# Substitutions in a nanobody against a Mucilaginibacter response regulator receiver domain

The target, a response regulator receiver domain-containing protein from Mucilaginibacter: MDQKNITSNILVIDDGEIDNIIFEKVVKRVMSNSNIDACYDAKSAIDKLMHISNTAPHLFPDYIFLDLTMPVMDGWDFLDEFRRLNIDPLKQSKIYLLSSSISIKDINRSRMNPLVFDFISKPMNRQKAEAIFEVS

The starting nanobody (VHH), numbered sequentially along the chain: QVQLVESGGGLVQAGGSLRLSCAASGSISNILAMGWYRQAPGKQRELVATIYSTGKTKYADSVKGRFTISRDNAKNTVYLQMNSLKPEDTAVYYCRHRVRLRGRLGSYWGQGTQVTVSS

Predicted starting complex, target first:
Amino acid sequence: MDQKNITSNILVIDDGEIDNIIFEKVVKRVMSNSNIDACYDAKSAIDKLMHISNTAPHLFPDYIFLDLTMPVMDGWDFLDEFRRLNIDPLKQSKIYLLSSSISIKDINRSRMNPLVFDFISKPMNRQKAEAIFEVS
Amino acid sequence: QVQLVESGGGLVQAGGSLRLSCAASGSISNILAMGWYRQAPGKQRELVATIYSTGKTKYADSVKGRFTISRDNAKNTVYLQMNSLKPEDTAVYYCRHRVRLRGRLGSYWGQGTQVTVSS
């Protein structure tokens, strides 16, 4: 099975512009056939996902990486809204949470949320990306 | 290396029918969904129909009642029966297989087959 010709859609949701640039560069090296898109706030991400689900489902992300700390609407608020709007009823996306610090409370909370696949500390790096995407 | 190959496209008069097929050139494990997308010149690629591993189907509103998606699980082949074709159905039709490979999510895409519906 040759993974080189698989195309993956990846969305990162993080208000930090530098964090998004690092994410894109690191992940693109590991997942060269990926389409990486970024949102800088939770509300615009919700709006984009609703739009994609209805009008351009081929762009719906296979992976969502969601920063927990964002102004106005944080990552937990995003997860609540994502669930409330039933955006991904067939669970097509793997949702990873991103955090700059490791909090046992946040880790436990993430494990209890059925939408969350895993919790990843920032910054994204090659070793983490290789583990997430199972690339040798 | 897996390749998806579409067939069954061509020129047809409005009101006519076509049946598209999409076969994989190799073994694919863990297929989550198979589907058809289309793209007319100068437009974005859009969903036509998807069939999930559960058997659930989803259709674009513009094709509901006219198109039927089906699959042959043993051959990892997906079909699109297109009836009552209209000129606005003219597009390149692409096959997609959504897959999970050792936890990695992604899709294989075909190269496309042209469907042209004349008035």

All structures and binding outcomes here are computed predictions, with no experiment behind them.

## G103Y

The binder's G103, in CDR3, makes a backbone hydrogen bond to the target's K94. If it becomes tyrosine, predicted binding falls sharply from that of the starting design. The mutant has no reliable pose. Glycine allows backbone angles that other residues find costly, and this loop may need one here to reach K94.

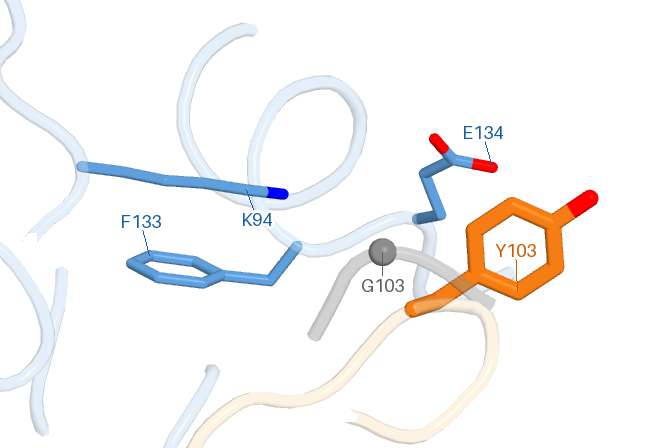
G103Y near the target's K94, F133 and E134, with the old side chain in gray, the new one in orange and target residues in blue. Here and below, any dashes link polar atoms that lie close in one sampled model; only those that persist from model to model count as bonds in the text.

## Y52T+G103Y

This mutant pairs the same tyrosine with a change at the binder's Y52, a CDR2 residue resting against the target's L90. In the modelled complex it binds less favorably than the starting design. The pose is again uncertain, but the loss is smaller than with G103Y alone, which hints that threonine at 52 offsets some of the cost.

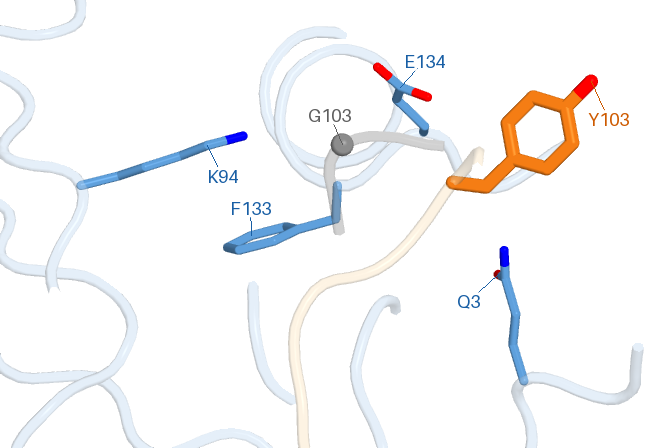
G103Y, overlaid on the earlier design's pose, with the target's Q3, K94, F133 and E134.

## L101E+S107N

In the binder's CDR3, L101 lies against the target's I6, and S107 pairs backbone to backbone with T7 on a target strand. With both substitutions included, the binder is expected to fall far short of the starting design. No convincing pose emerges. Glutamate is a poor partner for isoleucine, and asparagine may disturb the pairing, but either could be responsible.

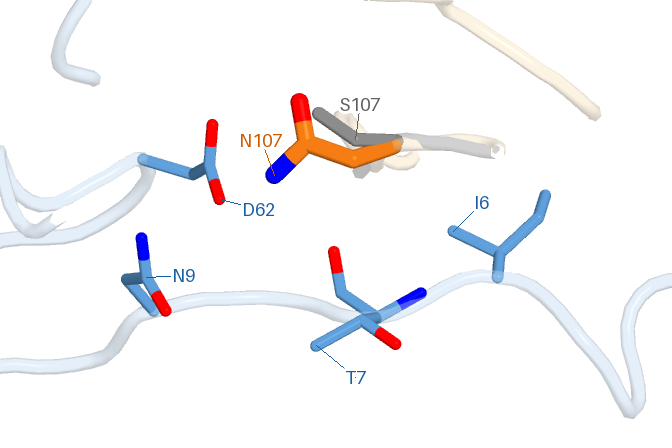
S107N, overlaid on the earlier design's pose, with the target's I6, T7, N9 and D62.

## V99T+Y108S

The binder's V99 and Y108, both in CDR3, contact the target's I6, and Y108 also reaches N5. Relative to the starting design, predicted binding deteriorates badly, and the mutant cannot be placed with confidence. Threonine swaps a methyl for a hydroxyl and serine removes a whole ring, so together they probably strip away too much of the nonpolar cover on I6.

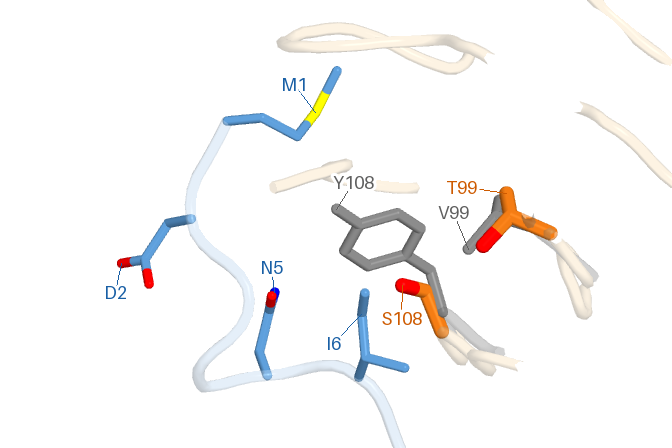
Y108S and V99T, overlaid on the earlier design's pose, with the target's M1, D2, N5 and I6.

## R104Y+Y108F

The binder's R104 leans on the target's M31, while Y108 sits against the target's N5 and I6. The computed effect of this pair on binding is strongly unfavorable, with no dependable pose. A rigid ring may be unable to follow arginine's flexible path, or the hydroxyl at 108 may matter; this mutant cannot separate the two.

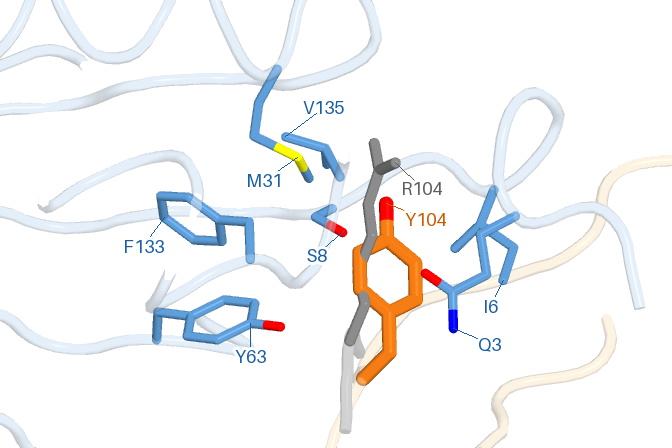
R104Y among the target's Q3, I6, M31, Y63 and F133.

## L105R+S107H

The binder's L105 hydrogen-bonds through its backbone to the target's S8 and Y63 and nestles against D62, Y63 and K94. Nearby, the binder's S107 pairs with the target's T7. The predicted consequence of replacing both is much weaker binding, and the pose is unresolved. Arginine would bring positive charge close to K94, and histidine may crowd the pairing, though neither is tested alone.

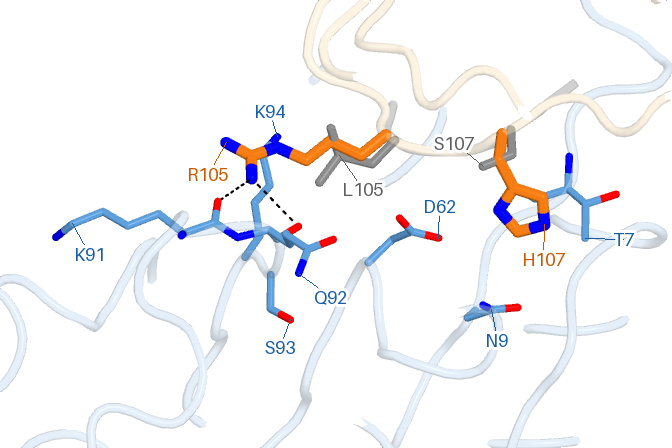
L105R and S107H with the target's T7, N9, D62, Q92 and K94.

## Y52T+R96N

The binder's Y52 contacts the target's L90, while R96, at the base of CDR3, only grazes the target's N9, P57 and H58. If both substitutions are made, predicted binding rises greatly. This becomes the best design so far, and both are carried forward.

T52 keeps the L90 contact, and N96 has no steady partner on the target. The gains lie elsewhere in the binder: L32 meets the target's Q92, and K58 and R98 hydrogen-bond to the target backbone at S53 and P57, respectively. The binder's L101 lets go of I6, and G103 loses its bond to K94. Trimming two large side chains may let the nanobody settle differently, but how the credit divides is unknown.

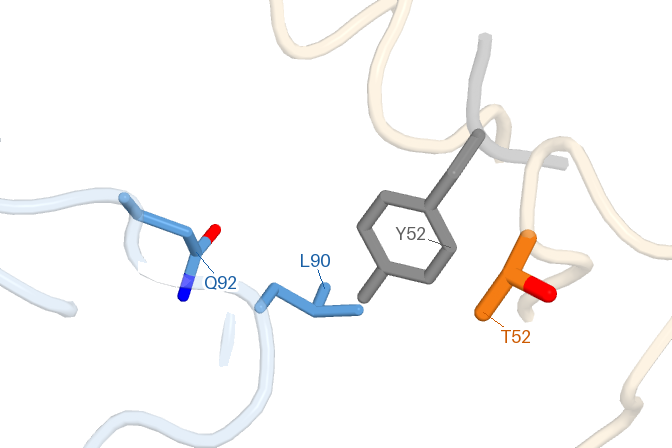
Y52T beside the target's L90 and Q92.

## G103Y added to Y52T+R96N

The binder's G103 now only brushes the target's Y63, F133 and E134. In the modelled complex, the tyrosine mutant binds more favorably than the best design so far, and it takes that place.

Y103 lies against the target's E134, and the binder's framework residue Y37 gains a contact with the target's P57. This same substitution was costly in the starting design. A plausible explanation is that, with the K94 bond already gone, the loop no longer needs glycine and can use the ring's extra surface.

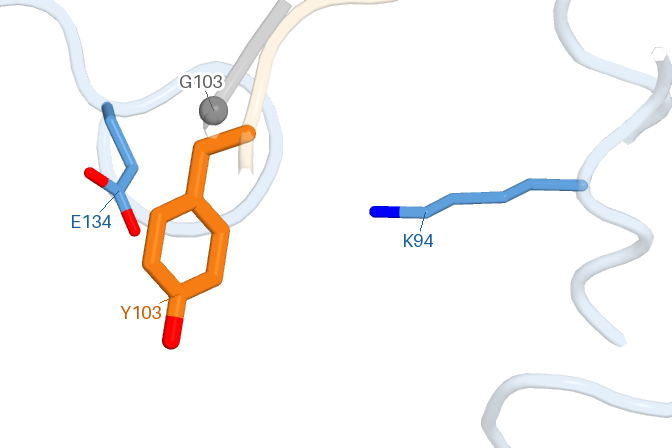
G103Y with the target's K94 and E134.

## G106D

The binder's G106 makes only glancing contact with the target's I6, T7, S8 and D62. As long as aspartate sits here, the binder is expected to trail the best design so far by a wide margin. No trustworthy pose is found. The glycine lies between two residues whose backbones bond to the target, so there may be no room for a side chain, particularly an acid near D62.

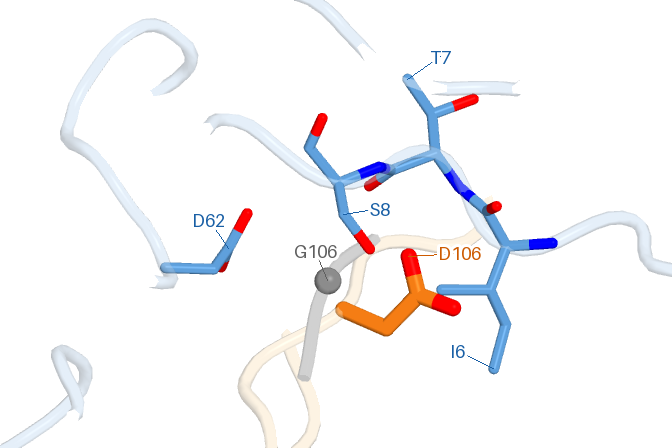
G106D, overlaid on the earlier design's pose, with the target's I6, T7, S8 and D62.

## R104D

At this stage the binder's R104 runs along the target's I6 and M31 and hydrogen-bonds to the backbone of F133. Relative to the best design so far, predicted binding with aspartate deteriorates steeply, and the pose becomes uncertain. Arginine offers a long aliphatic stem and a hydrogen-bond donor at its tip. Aspartate has neither, which probably explains the loss.

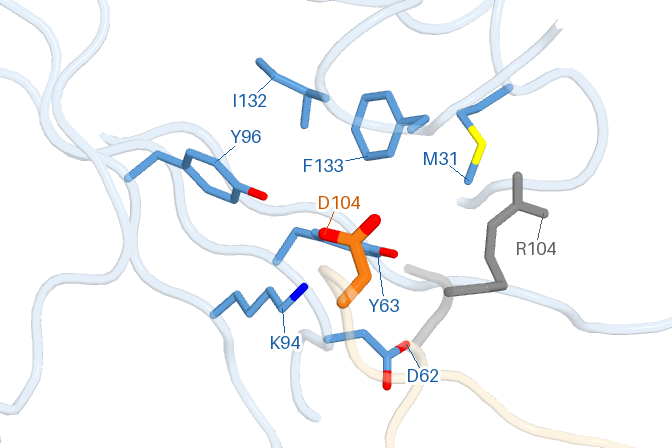
R104D, overlaid on the earlier design's pose, with the target's M31, D62, Y63, K94 and F133.

## R102G

The binder's R102, in CDR3, scarcely reaches the target's K94. The computed effect of glycine here is strongly unfavorable for binding. G102 remains just as marginal to K94, while the binder's L101 gains a contact with the target's Q3, and Y103 a backbone hydrogen bond to the target's Y63. These contacts do not explain the loss; added loop flexibility is one possibility.

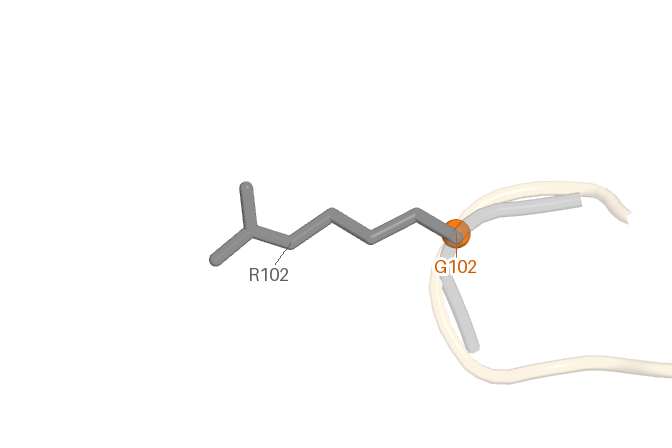
R102G, with no target residue close enough to be drawn.

## S107P

The binder's S107 still pairs with the backbone of the target's T7. The predicted consequence of proline is greatly weakened binding, with no credible pose. Proline lacks an amide hydrogen and restricts the backbone, so it is likely incompatible with this strand-like pairing.

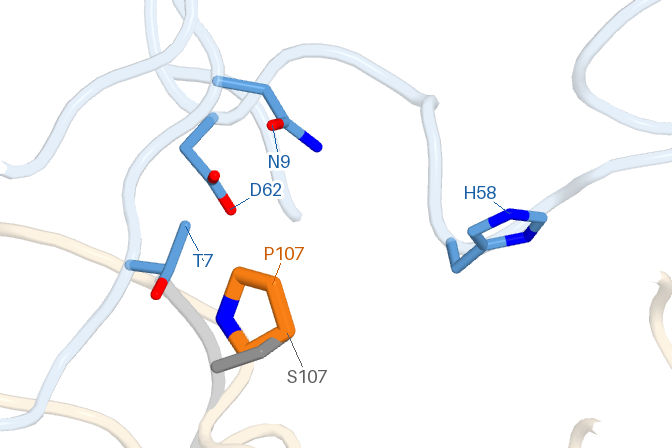
S107P, overlaid on the earlier design's pose, with the target's T7, N9, H58 and D62.

## L105P

The binder's L105 holds its backbone bonds to the target's S8 and Y63 and its contacts with D62, Y63 and K94. If proline replaces it, predicted binding drops a long way.

P105 keeps those contacts and the S8 bond but loses the bond to Y63, as would be expected if that bond uses the amide hydrogen. The binder's R98 also loses a hydrogen bond to the backbone of the target's F60. Nonpolar contact alone seems insufficient at 105.

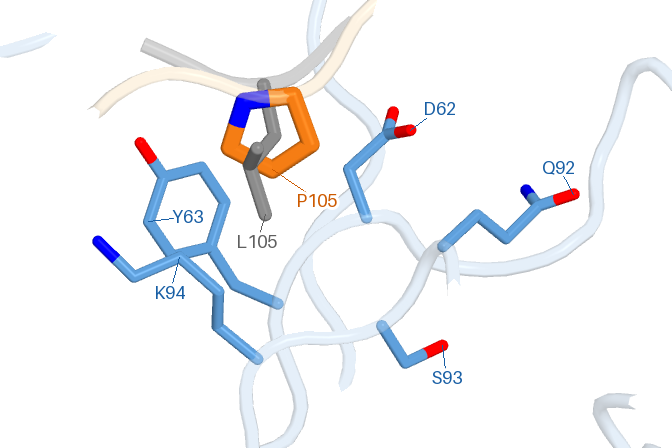
L105P with the target's D62, Y63, Q92 and K94.

## R100L

The binder's R100, in CDR3, hydrogen-bonds to the backbone of the target's K91. In the modelled complex, the leucine mutant binds far less favorably than the best design so far, and its placement is doubtful. Leucine's side chain cannot donate a hydrogen bond, so the loop probably loses a tether to this part of the target.

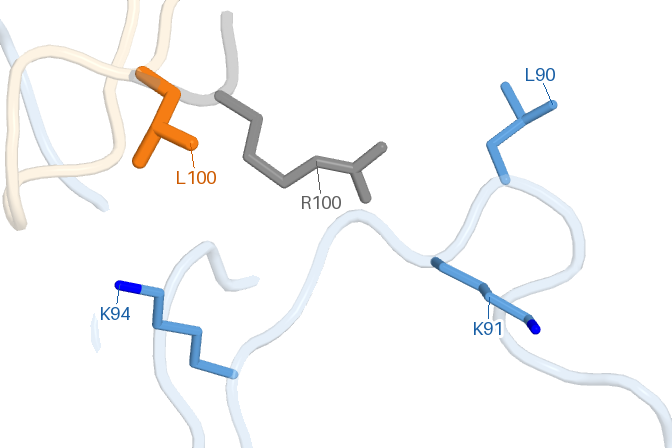
R100L with the target's L90, K91 and K94.

## S107D

Aspartate now replaces the binder's S107, the backbone partner of the target's T7. With this substitution included, the binder is expected to perform far below the best design so far.

The nanobody shifts, and D107 leaves T7 to sit at the fringe of the target's H58. The binder's L32 moves from the target's Q92 to L90, and its L47 and K58 form hydrogen bonds to the target's T55 and N54, respectively. Meanwhile the binder's V2 and Y37 lose their bonds to the target's N5 and H58. Repulsion from the target's D62 may drive the shift, and the new contacts apparently do not compensate.

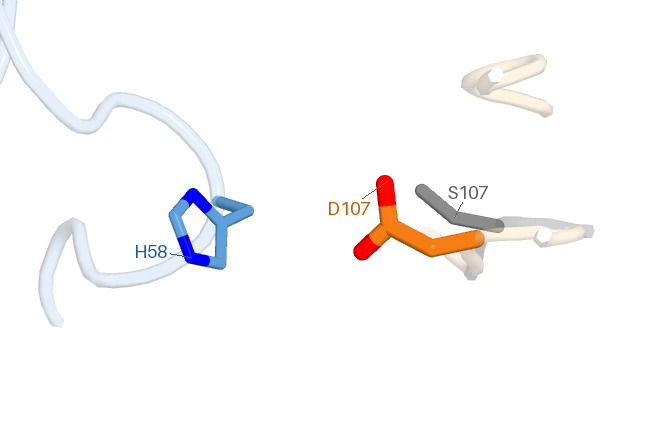
S107D beside the target's H58, with the old binder overlaid on the new pose.

## L105Y

Here tyrosine replaces the binder's L105, which bonds through its backbone to the target's S8 and Y63 and rests on D62, Y63 and K94. Relative to the best design so far, predicted binding improves, and the substitution is carried forward.

Y105 keeps both hydrogen bonds and all three contacts, and it also reaches the target's Q92. The binder's R98 gives up its bond to the backbone of the target's P57. The larger ring probably fills this site more fully while leaving the backbone bonds intact.

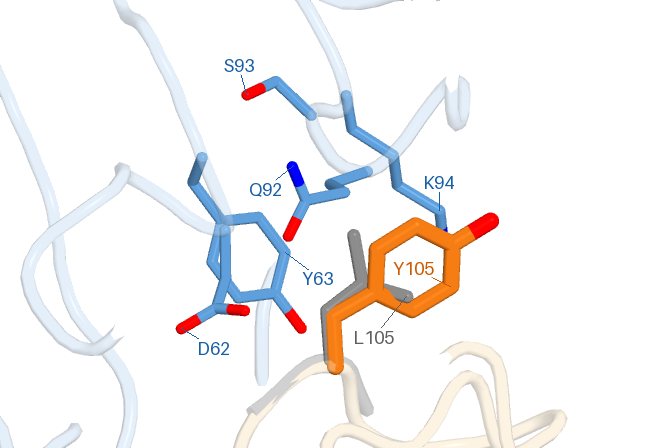
L105Y with the target's D62, Y63, Q92 and K94.

## Y105P+G106K

The binder's Y105 now bonds to the target's S8 and Y63 and covers D62, Y63, Q92 and K94, while its neighbor G106 skims I6, T7, S8 and D62. The computed effect of this pair on binding is severely unfavorable, with no reliable pose. Proline at 105 was already costly alone, and lysine may crowd the space at 106, although its share cannot be separated.

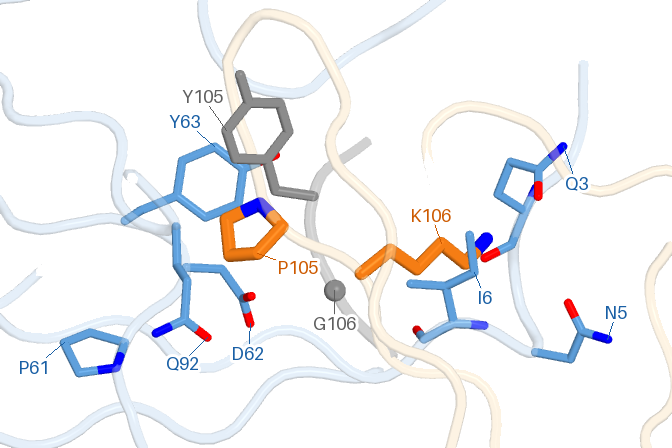
Y105P and G106K, overlaid on the earlier design's pose, with the target's N5, I6, D62, Y63 and Q92.

## Y105E

Glutamate takes the place of the binder's Y105, with its two backbone bonds and its ring against the target's D62, Y63, Q92 and K94. The predicted consequence is much weaker binding, and no convincing pose emerges. The ring's broad surface is gone, and a negative charge near D62 likely costs more than any attraction to K94 returns.

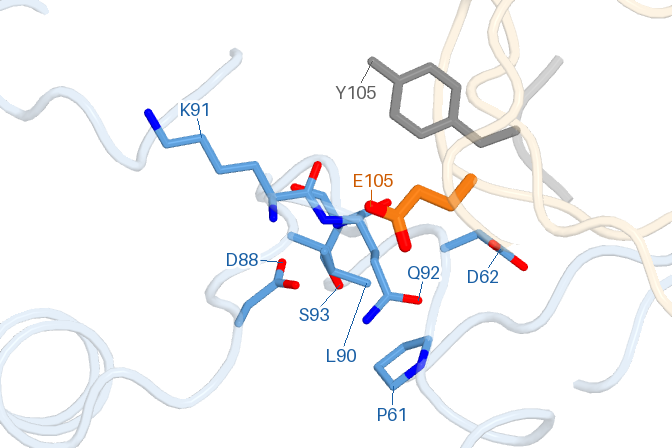
Y105E, overlaid on the earlier design's pose, with the target's D62, K91 and Q92.

## The final design

The best design overall is Y52T+R96N+G103Y+L105Y. It is predicted to bind far better than the starting nanobody, and its interface is modelled with confidence.

Its sequence: QVQLVESGGGLVQAGGSLRLSCAASGSISNILAMGWYRQAPGKQRELVATITSTGKTKYADSVKGRFTISRDNAKNTVYLQMNSLKPEDTAVYYCNHRVRLRYRYGSYWGQGTQVTVSS

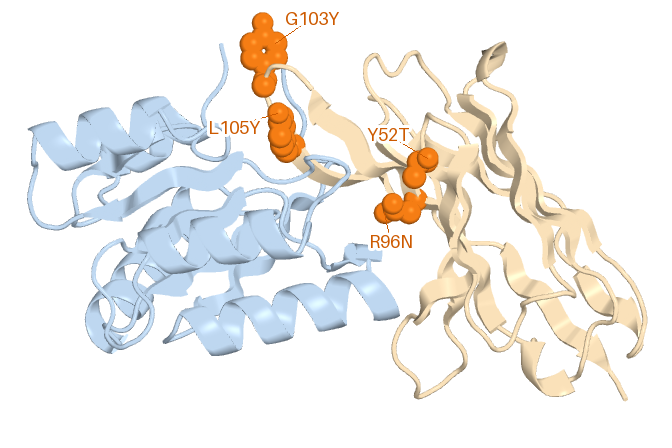
The final complex, with the target in pale blue, the binder in pale orange and the side chains that differ from the start as orange spheres.

## What this target wants from a binder

The predictions favor a CDR3 that lays its backbone along the target's T7, S8 and Y63. Binder position 105 does best with a large, uncharged side chain, tyrosine above leucine, against the target's D62, Y63, Q92 and K94. Glycine at 106 and serine at 107 outperform every replacement tried. Proline at 105 or 107, and acids anywhere from 104 to 107, are best avoided.

The models also favor keeping the binder's arginines at 100, 102 and 104. R104 uses its stem against the target's I6 and M31 and bonds to the backbone of F133, while the value of R102 is unexplained. The binder's R98, never substituted, forms a salt bridge with the target's D62. Around these, the binder's Q1, V2 and Y108 hold the target's N5, with Y108 also covering I6, and the framework residues Y37, L47 and W109 cover the target's P57 and H58.

Finally, the predictions favor the smaller pair of T52, on the target's L90, and N96. Tyrosine at 103 helps only once both are present, even though it has no steady target contact in the final model, so a substitution rejected in one background can be worth revisiting in another.